# Nanobody variants against an SMI1/KNR4 family protein from Nannocystis

Target sequence: MCPSSYPRRLLLEPHDDPRLAALLPAFSIIDPDRRGDPDALEKAWGVPLPPSFRGLIERIDGGSLRGRGGVLELWSTRSNLALWREDYRAFKSTPGARVVFFASDGGGSEFFFDVDDWYGCGRYAVLLADRGSDVTERVAPSFYAALERIVSGPPRNYERDILRRPRPPDSERE

Starting nanobody (numbered sequentially along the chain): QVQLVETGGGLVQPGGSLRLSCTASGFTFSRSLMTWYRQAPGKQRELVAVINPSGDRTNYTDSVRGRFTISRDNTKNMVYLQMNSLKPEDTAVYYCNVDFSRSWGQGTQVTVSS

Here is the predicted structure of the unmutated complex.
């Protein structure tokens, strides 16, 4: 089951979303003068970047987001490209089953985009895979929604929230 | 702990058929994406087929499309690969995989030889 508590607007990733700029101060950035290279990532990944992800990469080159919902350690472009050569090439070689990894949780799990909606939470939904135990959690339907969940969400237990306790639709929560 | 056991490999003639099985345990199978990979001698492991958690969506690499069929039985925690019209270039060790993990089983050898 996908996290369905987010408003429909959070499922959209408009280009140049000002809400992304509001999240930048929450990132711990090692070198604030460096910028990522979204064109290099897009070329290596072979898929378009989500607009909100491209927007972030244009402003920072890696960083750590910590909040009530957990930790997201965004990889620098160079770190991502290095991993692309070694671990993730096979994942992107099958048309219509593409996943791309872009961050870690600091505890052995890695965030990825479900480019082709194989997990049923929408194209480019964000999931968290424990690369040692093969437990995959559905995090959010979009990159921006994933960042908001890290900052403002409940204490992290994505698998419990996804598997055991469906949330009512947003129209019923008002 | 994830455990994956591949079975069903063997020696077959060109044009023959085999059905591979993968028994999976240690995770919530019905929520996981399952894949088949193969690795021929001296080559990198390549993705062959993928199936979504519910089993209603599949995809294949071009060299096997129309000949191979991936399926799953979520009540038995099993994923299958039906291989028809086998060719010598299908000779490889076949592996199943869960959620694109780095955990691999022993695999099962398929040899297609006249």
């Amino acid at each position: 089951m996908c996290p369905s508590s987010y408003p429909r607007r959070l499922l959209l990733e408009p280009h140049d979303d000002p809400r992304l700029a509001a999240l930048l101060p929450a990132f711990s950035i090692i070198d604030p003068d460096r910028r990522g290279d979204p064109d290099a990532l897009e070329k290596a990944w072979g898929v378009p970047l989500p607009p909100s992800f491209r927007g972030l990469i244009e402003r920072i080159d890696g960083g750590s987001l910590r909040g009530r919902g957990g930790v997201l350690e965004l990889w620098s472009t160079r770190s991502n490209l290095a991993l692309w050569r070694e671990d993730y090439r096979a994942f992107k070689s099958t048309p219509g089953a593409r996943v791309v990894f872009f961050a870690s949780d600091g505890g052995g799990s890695e965030f990825f985009f479900d480019v082709d909606d194989w997990y049923g939470c929408g194209r480019y939904a964000v999931l968290l895979a424990d690369r040692g135990s093969d437990v995959t959690e559905r995090v959010a339907p979009s990159f921006y929604a994933a960042l908001e969940r890290i900052v403002s969400g409940p204490p992290r237990n994505y698998e419990r929230d996804i598997l055991r306790r469906p949330r009512p639709p947003d129209s019923e929560r008002e | 702990q994830v455990q994956l056991v591949e079975t069903g490999g063997g020696l077959v003639q060109p044009g023959g058929s085999l059905r591979l099985s993968c028994t999976a345990s240690g995770f919530t199978f019905s929520r996981s994406l399952m894949t088949w990979y193969r690795q021929a001698p001296g080559k990198q492991r390549e993705l062959v087929a993928v199936i979504n958690p519910s089993g209603d969506r599949t995809n294949y690499t071009d060299s096997v499309r129309g000949r191979f069929t991936i399926s799953r039985d979520n009540t038995k925690n099993m994923v299958y690969l039906q291989m028809n019209s086998l060719k010598p270039e299908d000779t490889a060790v076949y592996y199943c995989n869960v959620d694109f993990s780095r955990s691999w089983g022993q695999g099962t050898q398929v040899t297609v030889s006249s």

All structures and binding outcomes here are computed predictions, not measurements.

## 1. Val50Ala/Ile51Phe

Val50Ala/Ile51Phe makes the modelled interaction much weaker than the starting design's. In CDR2, Val50 rests against target Ala97 and Trp118, while Ile51 only grazes Trp118. The variant has no reliable pose. Alanine may leave a hydrophobic gap, or phenylalanine may crowd the loop.

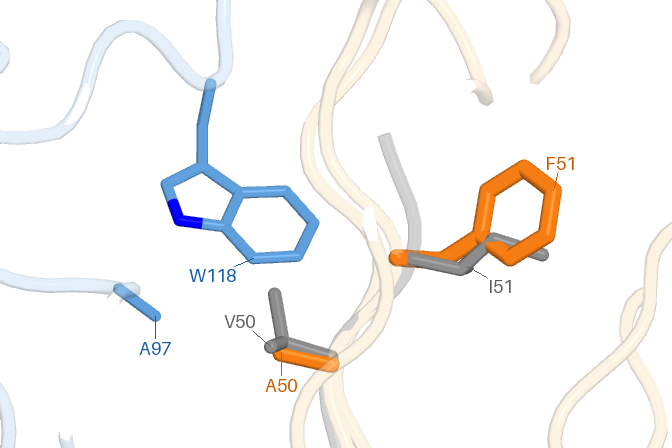
Val50Ala/Ile51Phe laid onto the earlier pose near target Ala97 and Trp118, with old side chains gray, new ones orange and target residues blue. Here and below, any dashes link polar atoms that lie close in one sampled model; the text goes by what most predictions agree on, which may be fewer bonds.

## 2. Arg31Lys/Asn52Gln

With Arg31Lys/Asn52Gln, the modelled interaction weakens sharply. Arg31 in CDR1 hydrogen-bonds through its backbone to target Arg138, despite their like charges, and Asn52 in CDR2 lies against target Trp118. Both mutations are conservative, yet no convincing complex forms. The longer glutamine may fit poorly beside the indole ring, but its effect is not isolated.

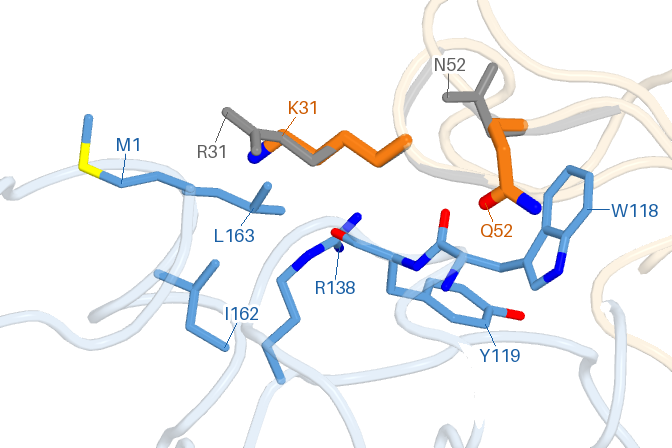
Arg31Lys/Asn52Gln laid onto the earlier pose, with target residues including Trp118, Tyr119 and Arg138.

## 3. Val50Arg/Arg102Tyr

Val50Arg/Arg102Tyr also gives a far weaker modelled interaction, with no dependable pose. It puts a long, charged side chain where Val50 meets the hydrophobic target residues Ala97 and Trp118. It also removes the charge that lets CDR3 Arg102 form a salt bridge with target Asp87. Either could be costly.

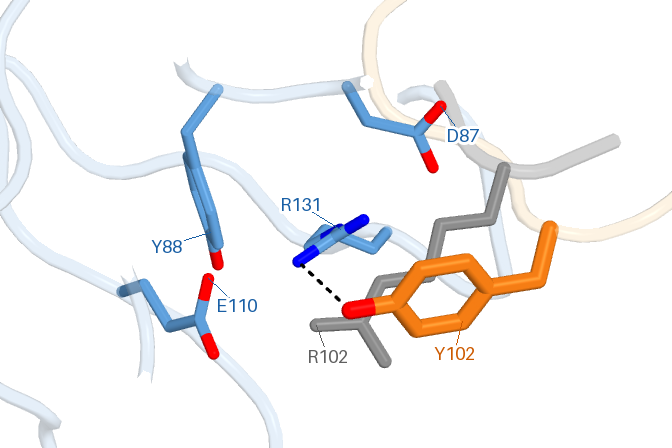
Arg102Tyr with target Asp87, Tyr88, Glu110 and Arg131.

## 4. Pro53Leu/Asp99Glu

The modelled interaction becomes much weaker with Pro53Leu/Asp99Glu. Asp99 in CDR3 hydrogen-bonds to target Tyr119 and Thr136, and an extra methylene could push its carboxylate out of register. Pro53 has little target contact but may help shape CDR2. With no settled pose, both explanations remain tentative.

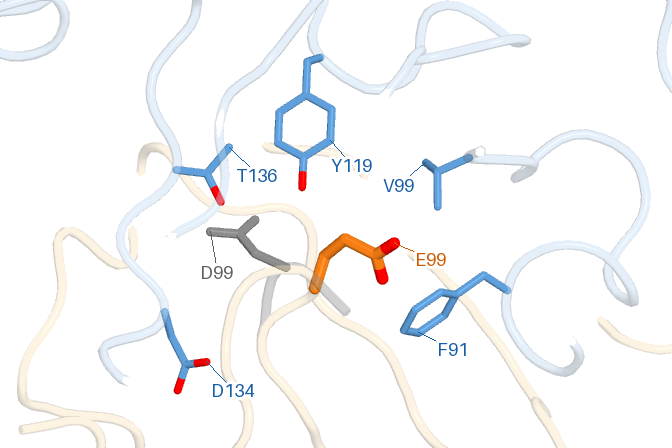
Asp99Glu laid onto the earlier pose, with target residues including Tyr119 and Thr136.

## 5. Arg31Lys/Phe100Tyr

Arg31Lys/Phe100Tyr weakens the modelled interaction greatly, and the variant cannot be placed with confidence. Phe100 in CDR3 sits against target Phe91 and Val99. Tyrosine keeps the ring, and lysine keeps both the charge and the backbone that bonds to target Arg138, so the contacts offer no clear explanation.

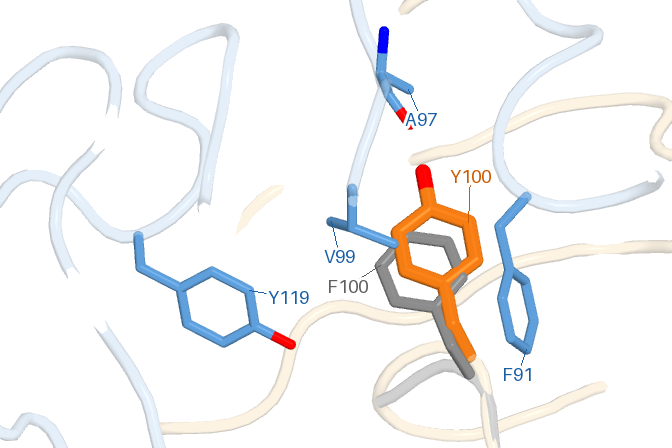
Phe100Tyr laid onto the earlier pose beside target Phe91, Ala97, Val99 and Tyr119.

## 6. Ile51Ser/Ser101Ala

For Ile51Ser/Ser101Ala, the modelled interaction is far weaker and the pose uncertain. Alanine cannot make the side-chain hydrogen bond from CDR3 Ser101 to target Asp134. Ile51 hardly meets the target, so any harm from serine there probably comes through the nanobody's own packing. The starting design remains the current lead.

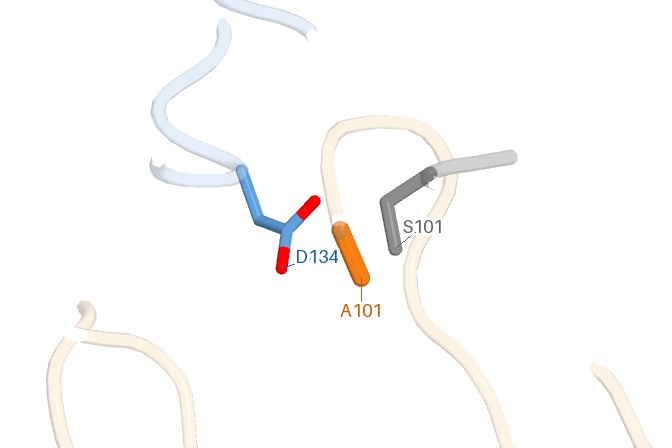
Ser101Ala laid onto the earlier pose next to target Asp134.

## 7. Phe27Trp/Asn59Asp

Phe27Trp/Asn59Asp makes the modelled interaction much stronger and becomes the current lead. In CDR1, Phe27 has no consistent target contact, and Trp27 only brushes target Ser133. In CDR2, Asp59 gives up Asn59's hydrogen bond to the backbone of target Pro95, stays against Trp118 and adds contact with Phe91.

The pose shifts. Framework Leu47 moves from target Thr94 to Ala90 and Phe91, and Val50 also reaches Phe91. Nanobody Val98 and Phe100 lose contact with target Asp134 and Phe91, respectively. The gain may come from this repacking, but neither mutation can be credited alone.

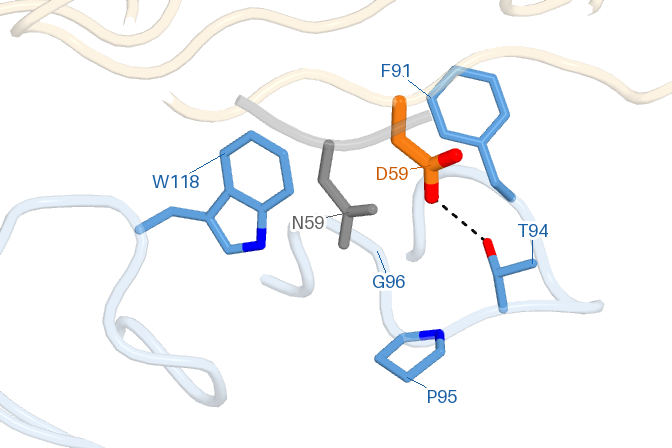
Asn59Asp with target Phe91, Thr94, Pro95, Gly96 and Trp118.

## 8. Trp27Phe/Arg31Asp

Trp27Phe/Arg31Asp leaves the modelled interaction much weaker than the current lead's. Position 27 loses its light touch on target Ser133. Arg31 lies against target Val135 and bonds through its backbone to Arg138, whereas Asp31 makes a backbone hydrogen bond to target Arg34 in a different pose. An acid might seem a better neighbor for Arg138, but this variant forms no such pair.

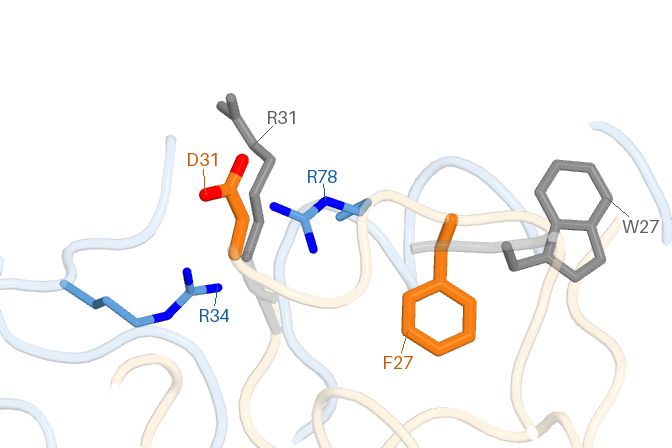
Arg31Asp and Trp27Phe, with the old binder laid onto the new pose near target Arg34 and Arg78.

## 9. Ser32Asp/Arg102Lys

A large weakening of the modelled interaction follows Ser32Asp/Arg102Lys, with no trustworthy pose. Ser32 in CDR1 sits at the edge of target Tyr119 and Thr136, where a new acid could compete with the nanobody's Asp99. Arg102 is near target Arg85 and Arg131 in the current lead, and lysine does not relieve that charge mismatch. The contacts do not settle the cause.

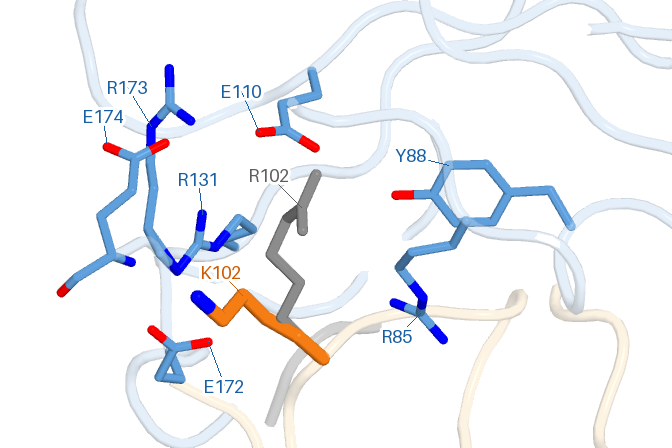
Arg102Lys laid onto the earlier pose, with target residues including Arg85, Tyr88, Glu110 and Arg131.

## 10. Pro53Ile/Asp59Gln

Under Pro53Ile/Asp59Gln, the modelled interaction gets far weaker and no clear binding mode emerges. In the current lead, Pro53 contacts target Tyr119, and Asp59 fits against Phe91 and Trp118. Losing proline's rigid ring may loosen CDR2, while the longer, neutral glutamine may suit the aromatic patch less well.

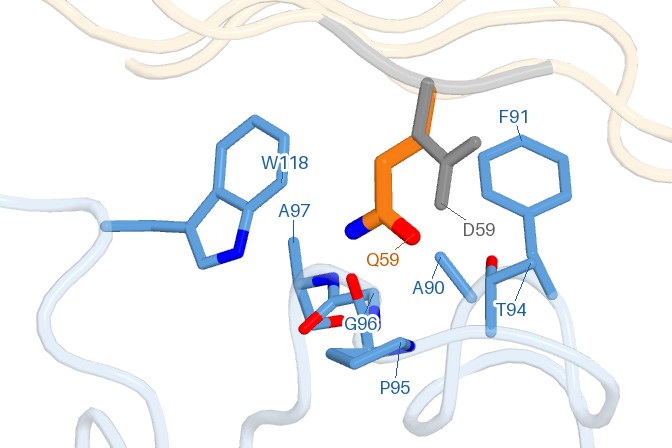
Asp59Gln laid onto the earlier pose, with target residues including Phe91, Pro95 and Trp118.

## 11. Trp27Thr/Asp99Met

Trp27Thr/Asp99Met weakens the modelled interaction. Thr27 grazes target Asp134 instead of Ser133. Met99 trades aspartate's hydrogen bonds to target Tyr119 and Thr136 for hydrophobic contact with Phe91 and Val99.

As the pose shifts, Phe100 gains target Phe112 and Ala129, but Leu47 leaves Ala90, and Val50 and Asp59 leave Phe91. The new packing apparently does not make up for what is lost, and the current lead stands.

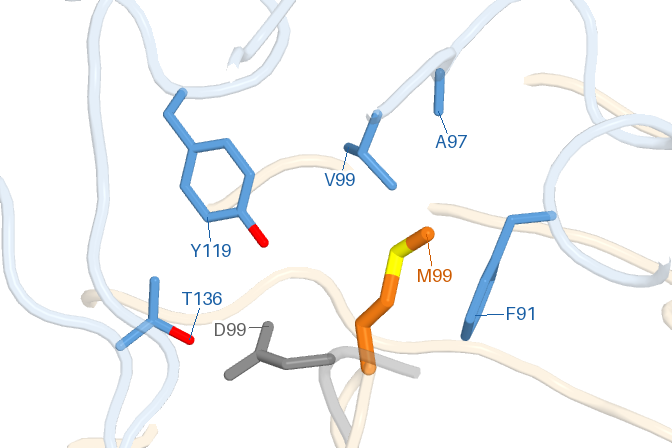
Asp99Met with target Phe91, Ala97, Val99, Tyr119 and Thr136.

## 12. Ser101Lys/Ser103Leu

With Ser101Lys/Ser103Leu, the modelled interaction grows stronger, and both CDR3 mutations enter the current lead. Ser101 had been only just touching target Arg85. Lys101 instead runs along target Ala129 and Asp130 and hydrogen-bonds to Thr136 and the backbones of Ser133 and Val135. Its long, amine-tipped chain seems well suited to this loop's oxygen atoms. Position 103 has no consistent contact before or after, so lysine is the likelier contributor, though it is not tested alone.

The pose moves again. Nanobody Tyr37 and Trp104 take over target Phe91 from Leu47 and Val50, and Leu47 exchanges Ala90 for Ser93.

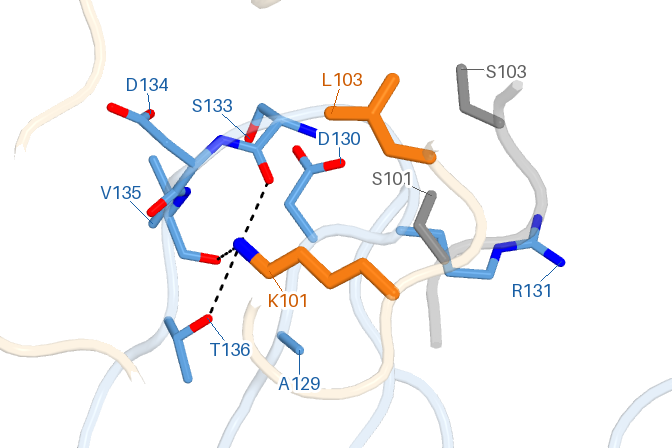
Ser101Lys/Ser103Leu with target residues including Ala129, Asp130, Ser133, Val135 and Thr136.

## 13. Asn97Asp/Phe100Tyr

Asn97Asp/Phe100Tyr strengthens the modelled interaction and becomes the current lead. Tyr100 keeps phenylalanine's contacts with target Val99 and Phe101, adds Phe91, and hydrogen-bonds to the backbone of Ala97. Lys101 gains packing and a backbone hydrogen bond with target Arg131, while Leu47 and Trp104 lose their packing on Ser93 and Phe91, respectively. Position 97 in CDR3 makes no steady contact as either residue.

The tyrosine hydroxyl plausibly anchors the ring in this hydrophobic site. However, the same mutation is part of the much weaker variant 5, so its value may depend on the pose or the accompanying mutations.

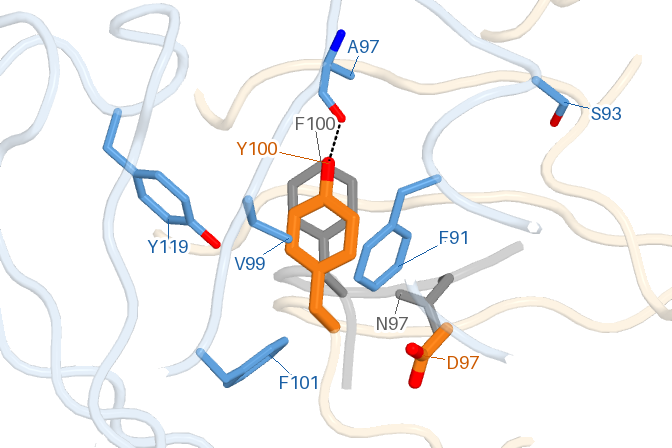
Phe100Tyr and Asn97Asp with target residues including Phe91, Ala97, Val99 and Phe101.

## 14. Ile51Trp/Asn52Tyr

The modelled interaction turns much weaker with Ile51Trp/Asn52Tyr. Asn52 rests on target Trp118, and Ile51 just skims it. The variant has no credible pose, which suggests that CDR2 may lack room for two large aromatic side chains here.

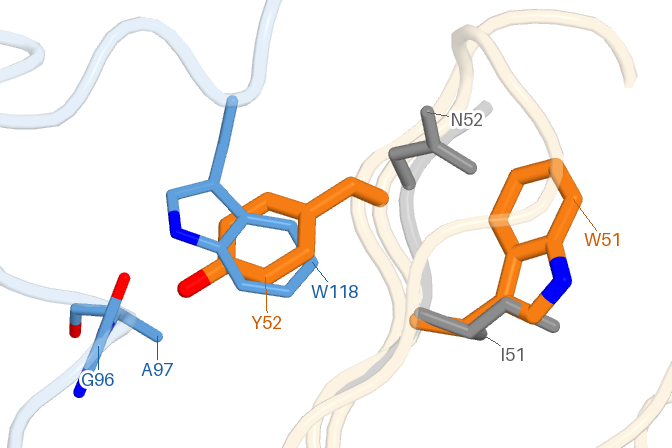
Asn52Tyr and Ile51Trp laid onto the earlier pose beside target Gly96, Ala97 and Trp118.

## 15. Asp59Trp/Arg102Tyr

Asp59Trp/Arg102Tyr yields a weaker modelled interaction than the current lead. Trp59 retains contact with target Thr94 and Trp118, but the hydrogen bond to the target backbone moves from Gly96 to Pro95. Tyr102 lies against target Tyr88, giving up arginine's packing on Trp84 and salt bridge with Glu110. In the shifted pose, framework Arg45 gains target Phe91 and Tyr100 loses it. The missing salt bridge is a plausible cost, even though tyrosine removes the like charge beside target Arg131.

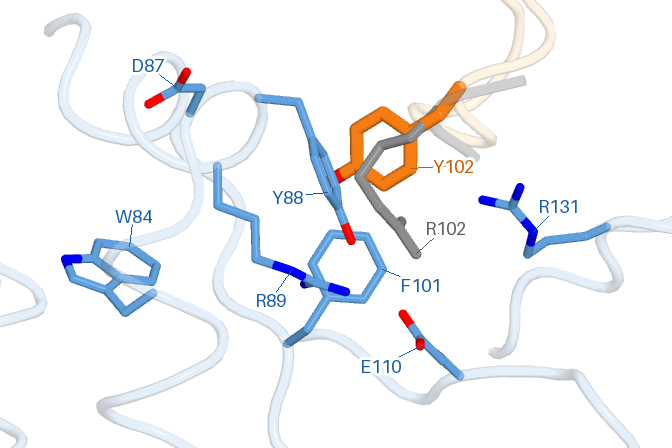
Arg102Tyr with target residues including Trp84, Tyr88, Glu110 and Arg131.

## Final design and what the predictions favor

Variant 13 is the best overall, with a confidently modelled interface and a predicted interaction far stronger than the starting design's. It carries Phe27Trp/Asn59Asp/Asn97Asp/Phe100Tyr/Ser101Lys/Ser103Leu.

Final sequence: QVQLVETGGGLVQPGGSLRLSCTASGWTFSRSLMTWYRQAPGKQRELVAVINPSGDRTDYTDSVRGRFTISRDNTKNMVYLQMNSLKPEDTAVYYCDVDYKRLWGQGTQVTVSS

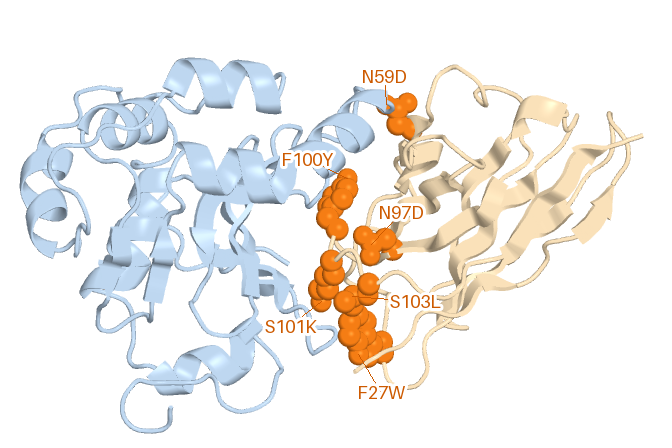
The final complex, with the target pale blue, the nanobody pale orange and side chains that differ from the start as orange spheres.

The predictions favor a CDR3 with four distinct side chains in a row. A short acid at 99 bonds to target Tyr119 and Thr136. An aromatic ring at 100, tyrosine in this setting, sits among target Phe91, Val99 and Phe101. Lysine at 101 bonds into the target stretch from Asp130 to Thr136, and arginine at 102 pairs with target Glu110.

Around target Trp118, they favor keeping the nanobody's Leu33, Val50, Asn52 and Arg57, with a compact aspartate at 59. Arg57 also bonds to the backbones of target Asp116 and Asp117. In CDR1 of the final design, Trp27 lies against target Ser133 and Asp134, and Arg31 keeps its backbone bond to Arg138.

Every variant mutates two positions, so the warnings are provisional. The predictions argue against replacing nanobody residues 50 to 53, lengthening the side chains of Asp59 or Asp99, and swapping out Arg31 or Arg102, even though both sit near target arginines.